# Shaping a nanobody interface on an HxlR family regulator

The target, an HxlR family transcriptional regulator from Actinomycetes: MSPVIQVPVTRADRDTCDVSGVLSRVGEKWSVLILALLAERPYGFNELDRAVEGLSRRILTRTLRLLEADGLIEREVTETPARVEYRITGLGRSLLPLVLAIGRWAVEHAGEIAAAQARFTDAGRASHEG

The starting nanobody: EVQLVESGGGLVQPGGSLRLSCAASGRTFSIKSMAWFRQAPGQEREFVAGIRVKNGITLYADSVRGRFTNSRDNSKNTLYLQMNSLRAEDTAVYYCAATWLDVKEPLREPIVYSYWGQGTLVTVSS

Computed backbone of the complex, before any changes:
């Protein structure tokens, strides 16, 4: 499913920006949820932690750092009162529809994928038992 | 392939009421939140009301709070919007939307909704 894996890589491709890093954001569940939340409004760290079930604070910290490093969100520090908030950037907002479409595809084909996985497992079981 | 079909729009006088329905079909188990948006001529779509399927948590735009009630019948996969005390500024095409994103409260931004109905027109005119 990765076009990068199936496409020949030239020397010029290797000298460009790190497309692999951005593609990693596209495939990360937590990145999608965080971007979607930040599209609505800025959030503080604790607000994001409370908004998403099952997201550990360690993973949230890592996710925010990666999104910030790629320019998809920015961290805003306010002095009065002292607060740290995160907000989506124009770049992040431009990426969001693409990652949501991939997620939609994954959800819509989840049953088909599960069936294929079951067939693969059953074939492996039959080989061992036969 | 979730499909959403709105109904219930029409012409009503100021102060009147309408009830909109949105029937969801297809892979509806993937829907985590549903919402109503509206679009008046020359305007962008705006959030009206949203509901989280799992627990029924509902949010409203300030402009409709106290006048509109958002509810869902899980057995029929149908979202309802009861609109009371209608005003001229409520005139718009009303859209039903749904998302697979699972967050604790419904989101207000149209960009996060993957499935949309065709819309139903509500006209409030004396």
């Amino acid at each position: 499913m990765s076009p990068v894996i199936q496409v020949p890589v030239t020397r010029a491709d290797r000298d460009t920006c790190d497309v692999s890093g951005v593609l990693s954001r596209v495939g990360e569940k937590w990145s999608v949820l965080i971007l979607a939340l930040l599209a609505e409004r800025p959030y503080g760290f604790n607000e994001l932690d409370r908004a998403v079930e099952g997201l550990s604070r360690r993973i949230l910290t890592r996710t925010l750092r990666l999104l910030e490093a790629d320019g998809l969100i920015e961290r805003e520090v306010t002095e009065t009162p002292a607060r740290v908030e995160y907000r989506i950037t124009g770049l992040g907002r431009s990426l969001l529809p693409l990652v949501l479409a991939i997620g939609r595809w994954a959800v819509e084909h989840a049953g088909e994928i599960a069936a294929a996985q079951a067939r693969f497992t059953d074939a492996g079981r039959a080989s061992h038992e036969g | 392939e979730v499909q959403l079909v709105e109904s219930g729009g029409g012409l009503v006088q100021p102060g009147g009421s309408l009830r909109l329905s949105c029937a969801a079909s297809g892979r509806t188990f993937s829907i985590k939140s549903m919402a109503w948006f509206r679009q008046a001529p020359g305007q962008e779509r705006e959030f009206v009301a949203g509901i989280r399927v799992k627990n029924g948590i509902t949010l409203y735009a300030d402009s409709v709070r106290g006048r509109f009630t958002n509810s869902r019948d899980n057995s029929k996969n149908t979202l309802y919007l009861q609109m009371n005390s209608l005003r001229a500024e409520d005139t718009a095409v009303y859209y039903c939307a749904a998302t697979w994103l699972d967050v604790k409260e419904p989101l207000r931004e149209p960009i996060v909704y993957s499935y949309w109905g065709q819309g139903t027109l509500v006209t409030v005119s004396s």

The site is largely helical. Target L33, A36, L37, L96, L100 and V107 offer nonpolar surface, while E40, R104, E108 and the loop residue E53 supply charge. The nanobody engages it mainly through CDR3.

Numbering runs sequentially along each chain, not by an antibody scheme. All structures, and all judgments of whether binding rises, falls or holds, are computed rather than measured. Each candidate makes one substitution in the parent sequence, the best nanobody so far.

## 1. L107->K

In CDR3, L107 rests against target L37. If we introduce L107->K, we see looser predicted binding. Lysine keeps that contact, adding a salt bridge to target E40 and a hydrogen bond to Y43. These may not repay the cost of stripping water from its charge.

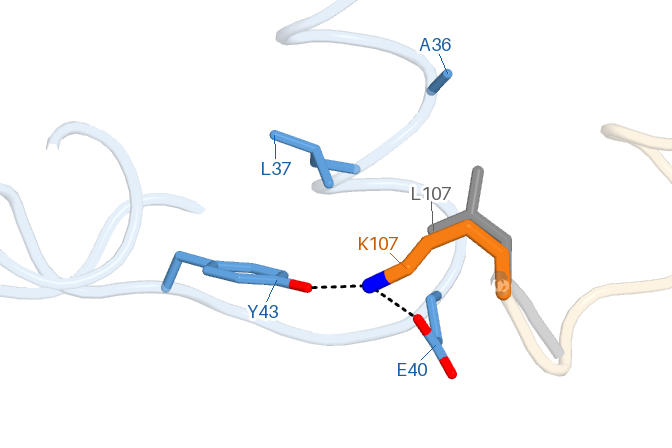
L107->K, with the old side chain in gray, the new in orange, and target A36, L37, E40 and Y43 in blue. In every panel, a dashed line is a polar contact in that particular model; the text goes by what most predictions agree on, which may be fewer bonds.

## 2. W100->K

W100 of CDR3 lies across target L100, G103, R104 and V107. W100->K is worth a look because it severely impairs predicted binding. The nanobody adopts a different pose, probably because a flexible, charged chain cannot replace a flat ring on this patch.

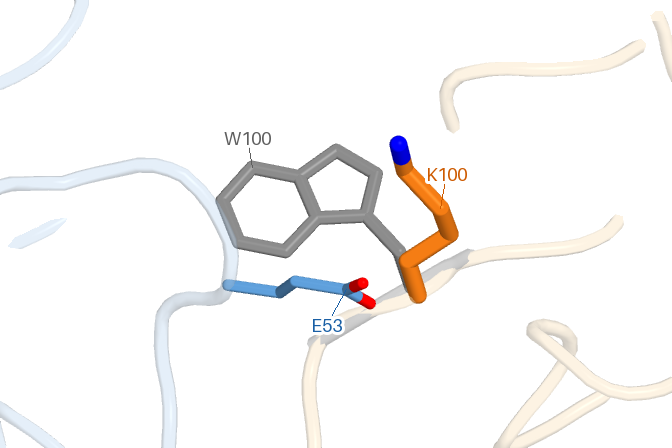
W100->K near target E53, with the old binder overlaid on the new pose.

## 3. D102->G

D102 of CDR3 only grazes target L33. The binder bearing D102->G is predicted to stick less well than the parent sequence. Glycine grazes the same residue, so contacts offer no explanation; added loop flexibility is one possibility.

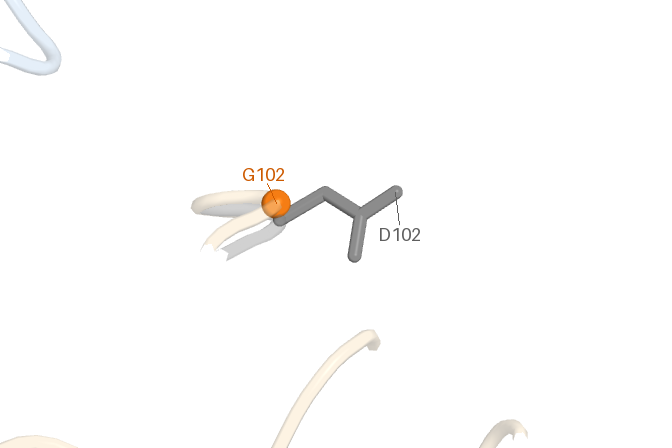
D102->G, with no target residue close enough to draw.

## 4. E109->R

E109 of CDR3 sits against target E40. With E109->R, we see steady predicted binding. Arginine keeps the contact and hydrogen-bonds to that residue's backbone, but approaches target R93, whose like charge may cancel the benefit.

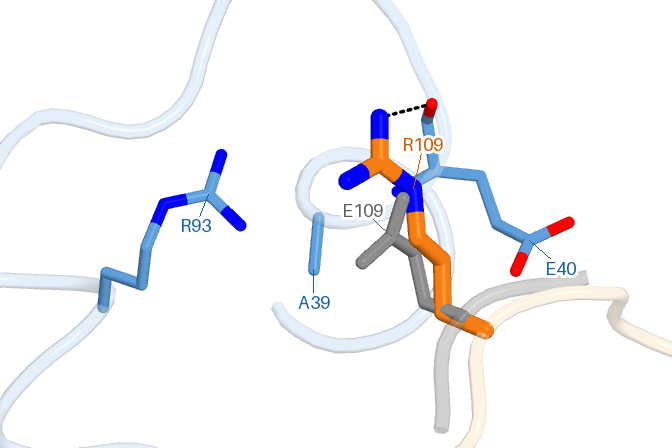
E109->R with target A39, E40 and R93.

## 5. K54->H

In CDR2, K54 forms a salt bridge with target E53. K54->H is instructive because it hardly moves predicted binding. Histidine makes no lasting contact, suggesting that the bridge is dispensable, although new contacts elsewhere may compensate.

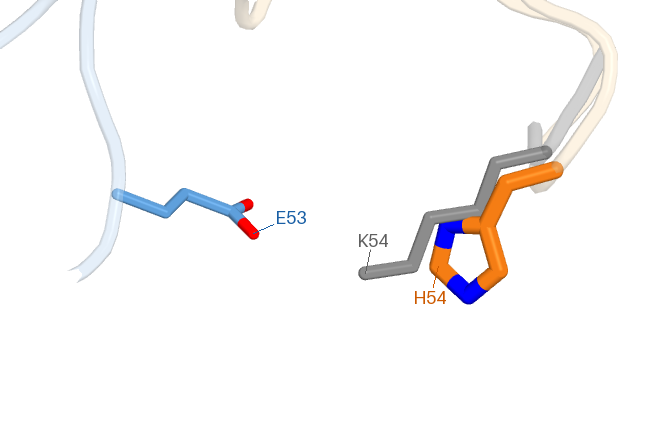
K54->H with target E53.

## 6. Y115->T

Y115 of CDR3 leans on target R104. The binder bearing Y115->T is expected to hold more weakly than the parent sequence. Threonine has no stable partner, and binder W100 also loses touch with R104. A ring at 115 may help position that arginine.

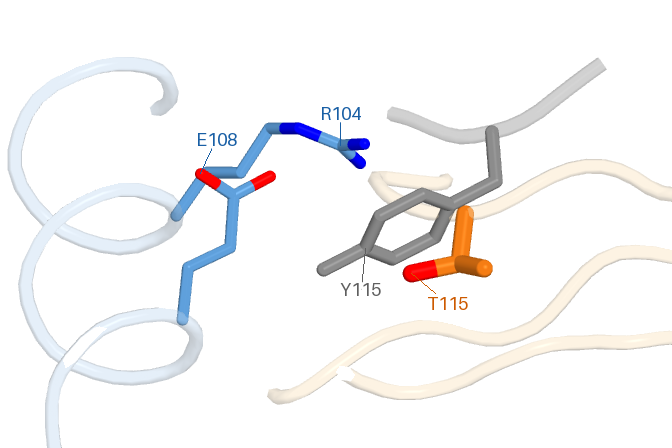
Y115->T with target R104 and E108.

## 7. L101->W

L101 of CDR3 touches target L33 and L100. If we introduce L101->W, modelled binding stays about level. Tryptophan additionally reaches target V32, A36 and V99, but binder W100 loses target V107 and binder S114 no longer rests on target R104. Gains and losses plausibly balance.

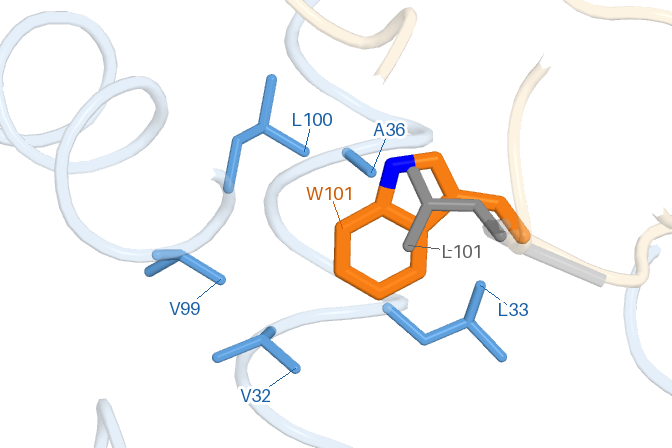
L101->W with target V32, L33, A36, V99 and L100.

## 8. W100->T

Binder W100 covers the target helix between L100 and V107. W100->T deserves attention because it weakens predicted binding. Threonine makes no persistent contact and is probably too short to span the space the ring fills.

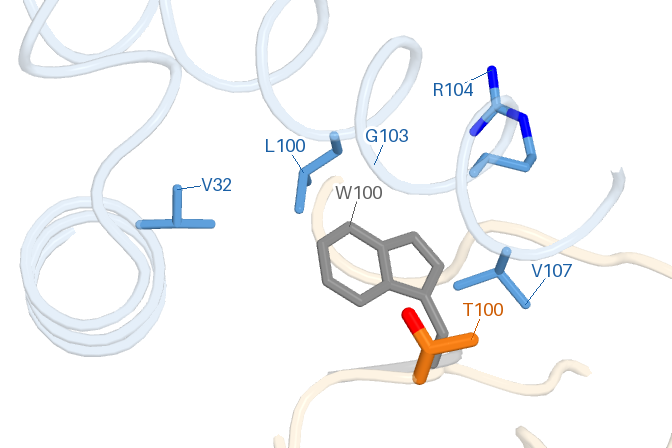
W100->T with target V32, L100, G103, R104 and V107.

## 9. L101->F

Binder L101 lies against target L33 and L100. The binder bearing L101->F is predicted to stick worse than the parent sequence. Phenylalanine keeps both partners and adds target V32 and A36. Since the larger tryptophan is tolerated, neither contacts nor size alone explains the loss.

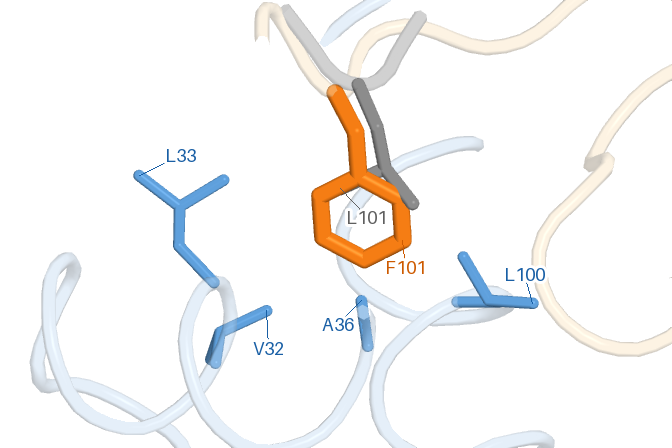
L101->F with target V32, L33, A36 and L100.

## 10. S114->N

S114 of CDR3 nestles against target R104 and hydrogen-bonds to it through its own backbone. Introducing S114->N gives looser computed binding. The hydrogen bond survives but the packing does not, suggesting that the smaller serine fits better.

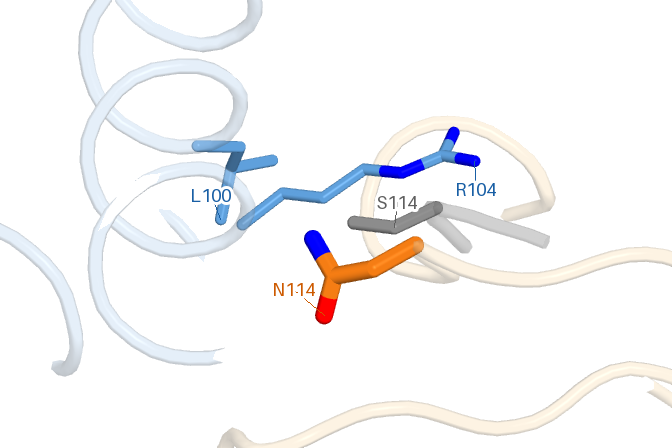
S114->N with target L100 and R104.

## 11. K54->R

Binder K54 pairs with target E53. K54->R is worth examining because it leaves predicted binding essentially unchanged. Arginine preserves the salt bridge. Histidine fares similarly without one, so this position appears permissive.

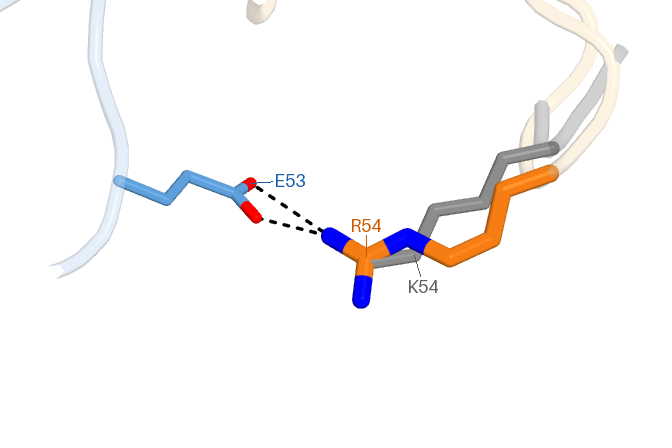
K54->R with target E53.

## 12. W100->F

Binder W100 contacts target L100, G103, R104 and V107. The binder bearing W100->F is predicted to stick better than the parent sequence. Phenylalanine keeps these partners, and S30 of CDR1 now touches target V107. Alongside the lysine and threonine results, this suggests that the patch needs a ring and seats the smaller one more comfortably. The substitution is carried forward.

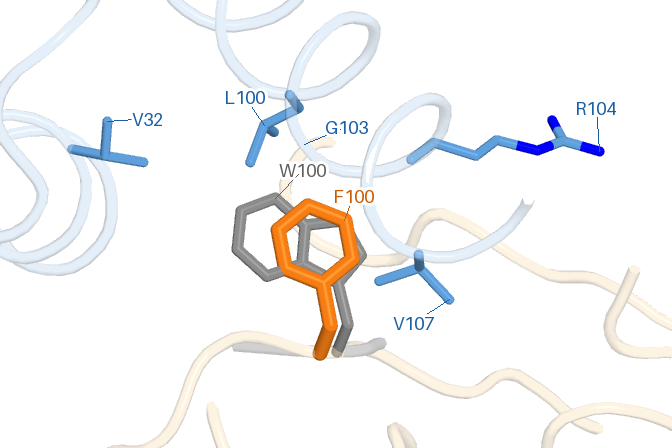
W100->F with target V32, L100, G103, R104 and V107.

## 13. V103->S

V103 of CDR3 presses against target L37. If we introduce V103->S, we see far looser predicted binding. The pose changes, with serine hydrogen-bonding to target E40. The nonpolar contact it replaces probably helps anchor the loop.

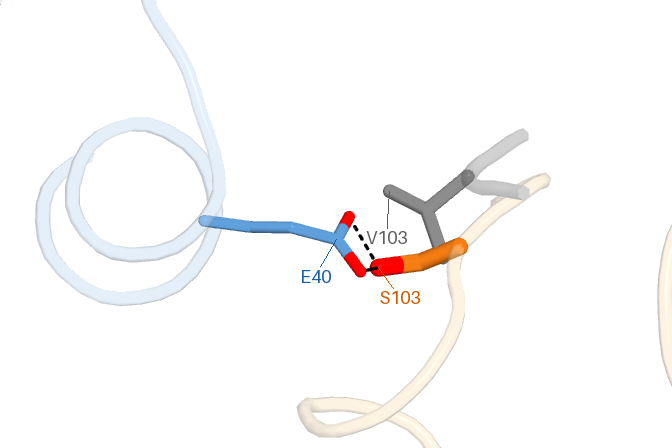
V103->S near target E40, with the old binder overlaid on the new pose.

## 14. V112->L

V112 of CDR3 touches target A36. V112->L merits a look because it improves predicted binding. Leucine also reaches target E40 and L96, and the backbones of binder R108 and E109 gain hydrogen bonds to E40. Binder L107 shifts from target L37 to E40. The longer side chain seems to fill space and reseat the loop, and it joins the parent sequence.

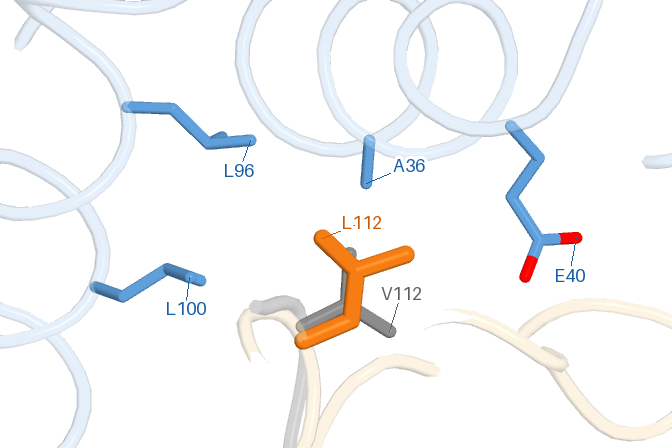
V112->L with target A36, E40, L96 and L100.

## 15. Y115->W

Binder Y115 rests on target R104. The binder bearing Y115->W is expected to hold more tightly than the parent sequence. Tryptophan retains that contact, reaches target V107 and hydrogen-bonds to target E108. Its broad ring and NH donor likely suit this mixed surface, where the small threonine finds no hold. This substitution is retained.

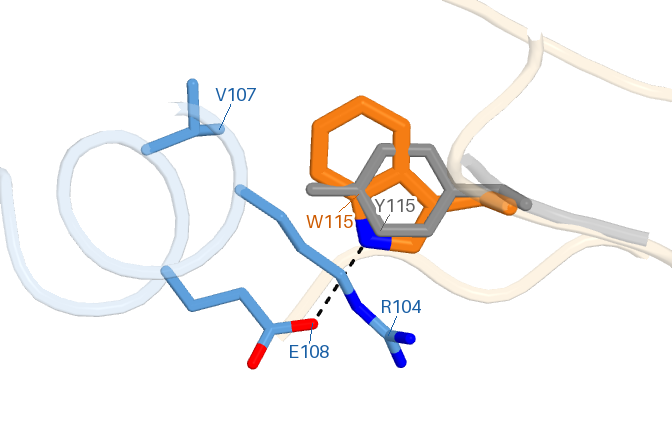
Y115->W with target R104, V107 and E108.

## 16. R108->S

R108 of CDR3 hydrogen-bonds through its backbone to target E40. With R108->S, predicted binding holds steady. Serine keeps that bond and adds one from its side chain, suggesting that positive charge is unnecessary here. The parent sequence keeps arginine.

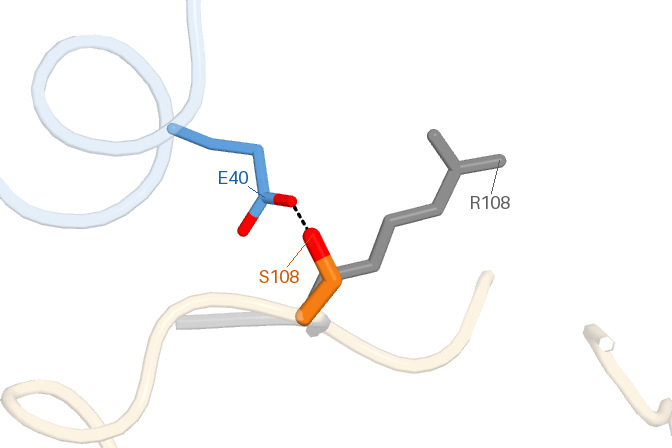
R108->S with target E40.

## 17. L107->R

Binder L107 now lies against target E40. L107->R is worth noting because it scarcely shifts predicted binding. Arginine touches target L37 and E40, forms a salt bridge with E40 and hydrogen-bonds to Y43. As with lysine, the cost of shedding water may offset these polar bonds. Leucine stays.

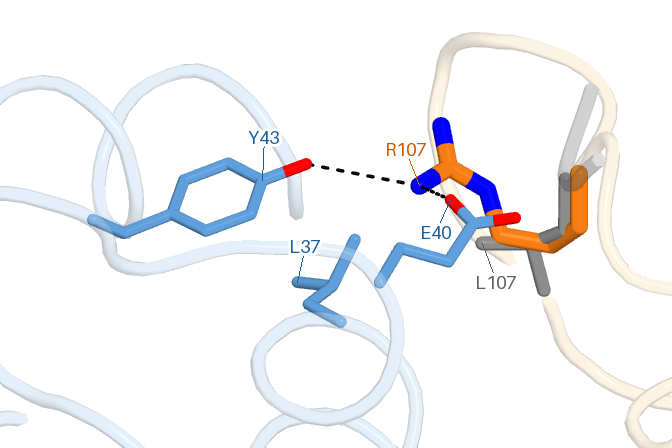
L107->R with target L37, E40 and Y43.

## 18. L112->M

In the current parent sequence, L112 contacts target A36 and E40. The binder bearing L112->M is predicted to stick about as well as that parent. Methionine trades E40 for target L96. Binder E109 gains a salt bridge to target R93 while binder K104 loses contacts with target R50 and E53, perhaps an even exchange. The substitution is not kept.

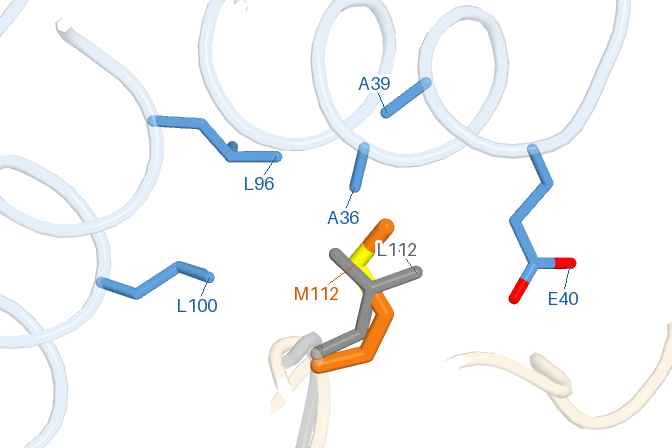
L112->M with target A36, A39, E40, L96 and L100.

## What the target wants

The best design carries W100->F/V112->L/Y115->W and is predicted to bind far better than the starting nanobody, with a confidently modelled interface.

Its sequence: EVQLVESGGGLVQPGGSLRLSCAASGRTFSIKSMAWFRQAPGQEREFVAGIRVKNGITLYADSVRGRFTNSRDNSKNTLYLQMNSLRAEDTAVYYCAATFLDVKEPLREPILYSWWGQGTLVTVSS

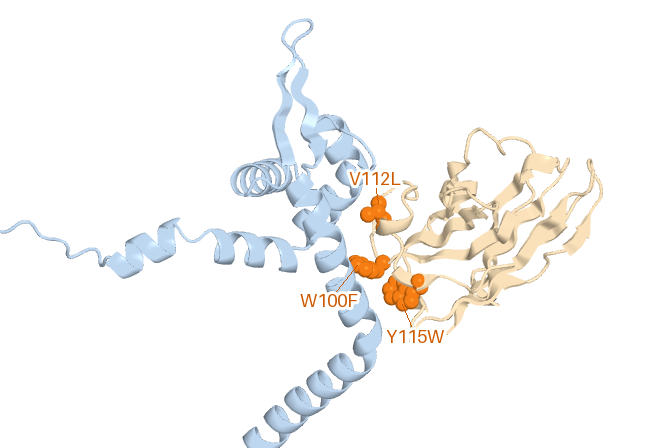
The final complex, with the target in pale blue, the binder in pale orange and the W100->F/V112->L/Y115->W side chains as orange spheres.

The predictions favor a CDR3 that lays well-fitted nonpolar side chains on the target's helices: phenylalanine at 100 over target L100, G103, R104 and V107; valine at 103 against target L37; leucine or methionine at 112 beside target A36; and tryptophan at 115 spanning target R104, V107 and E108.

Polar contacts surround this core. The CDR3 backbone bonds to target E40, binder K104 engages target R50 and A51, and binder R52 and K54 pair with target E53. Binder positions 54, 108 and 109 tolerate the replacements tried, without clear gain.

The predictions disfavor lysine or threonine at binder position 100, serine at 103 and threonine at 115, as well as phenylalanine at 101, glycine at 102, lysine at 107 and asparagine at 114. Extra contacts or salt bridges alone do not ensure tighter predicted binding; the gains come from adjusting the size and shape of side chains that are already aromatic or nonpolar.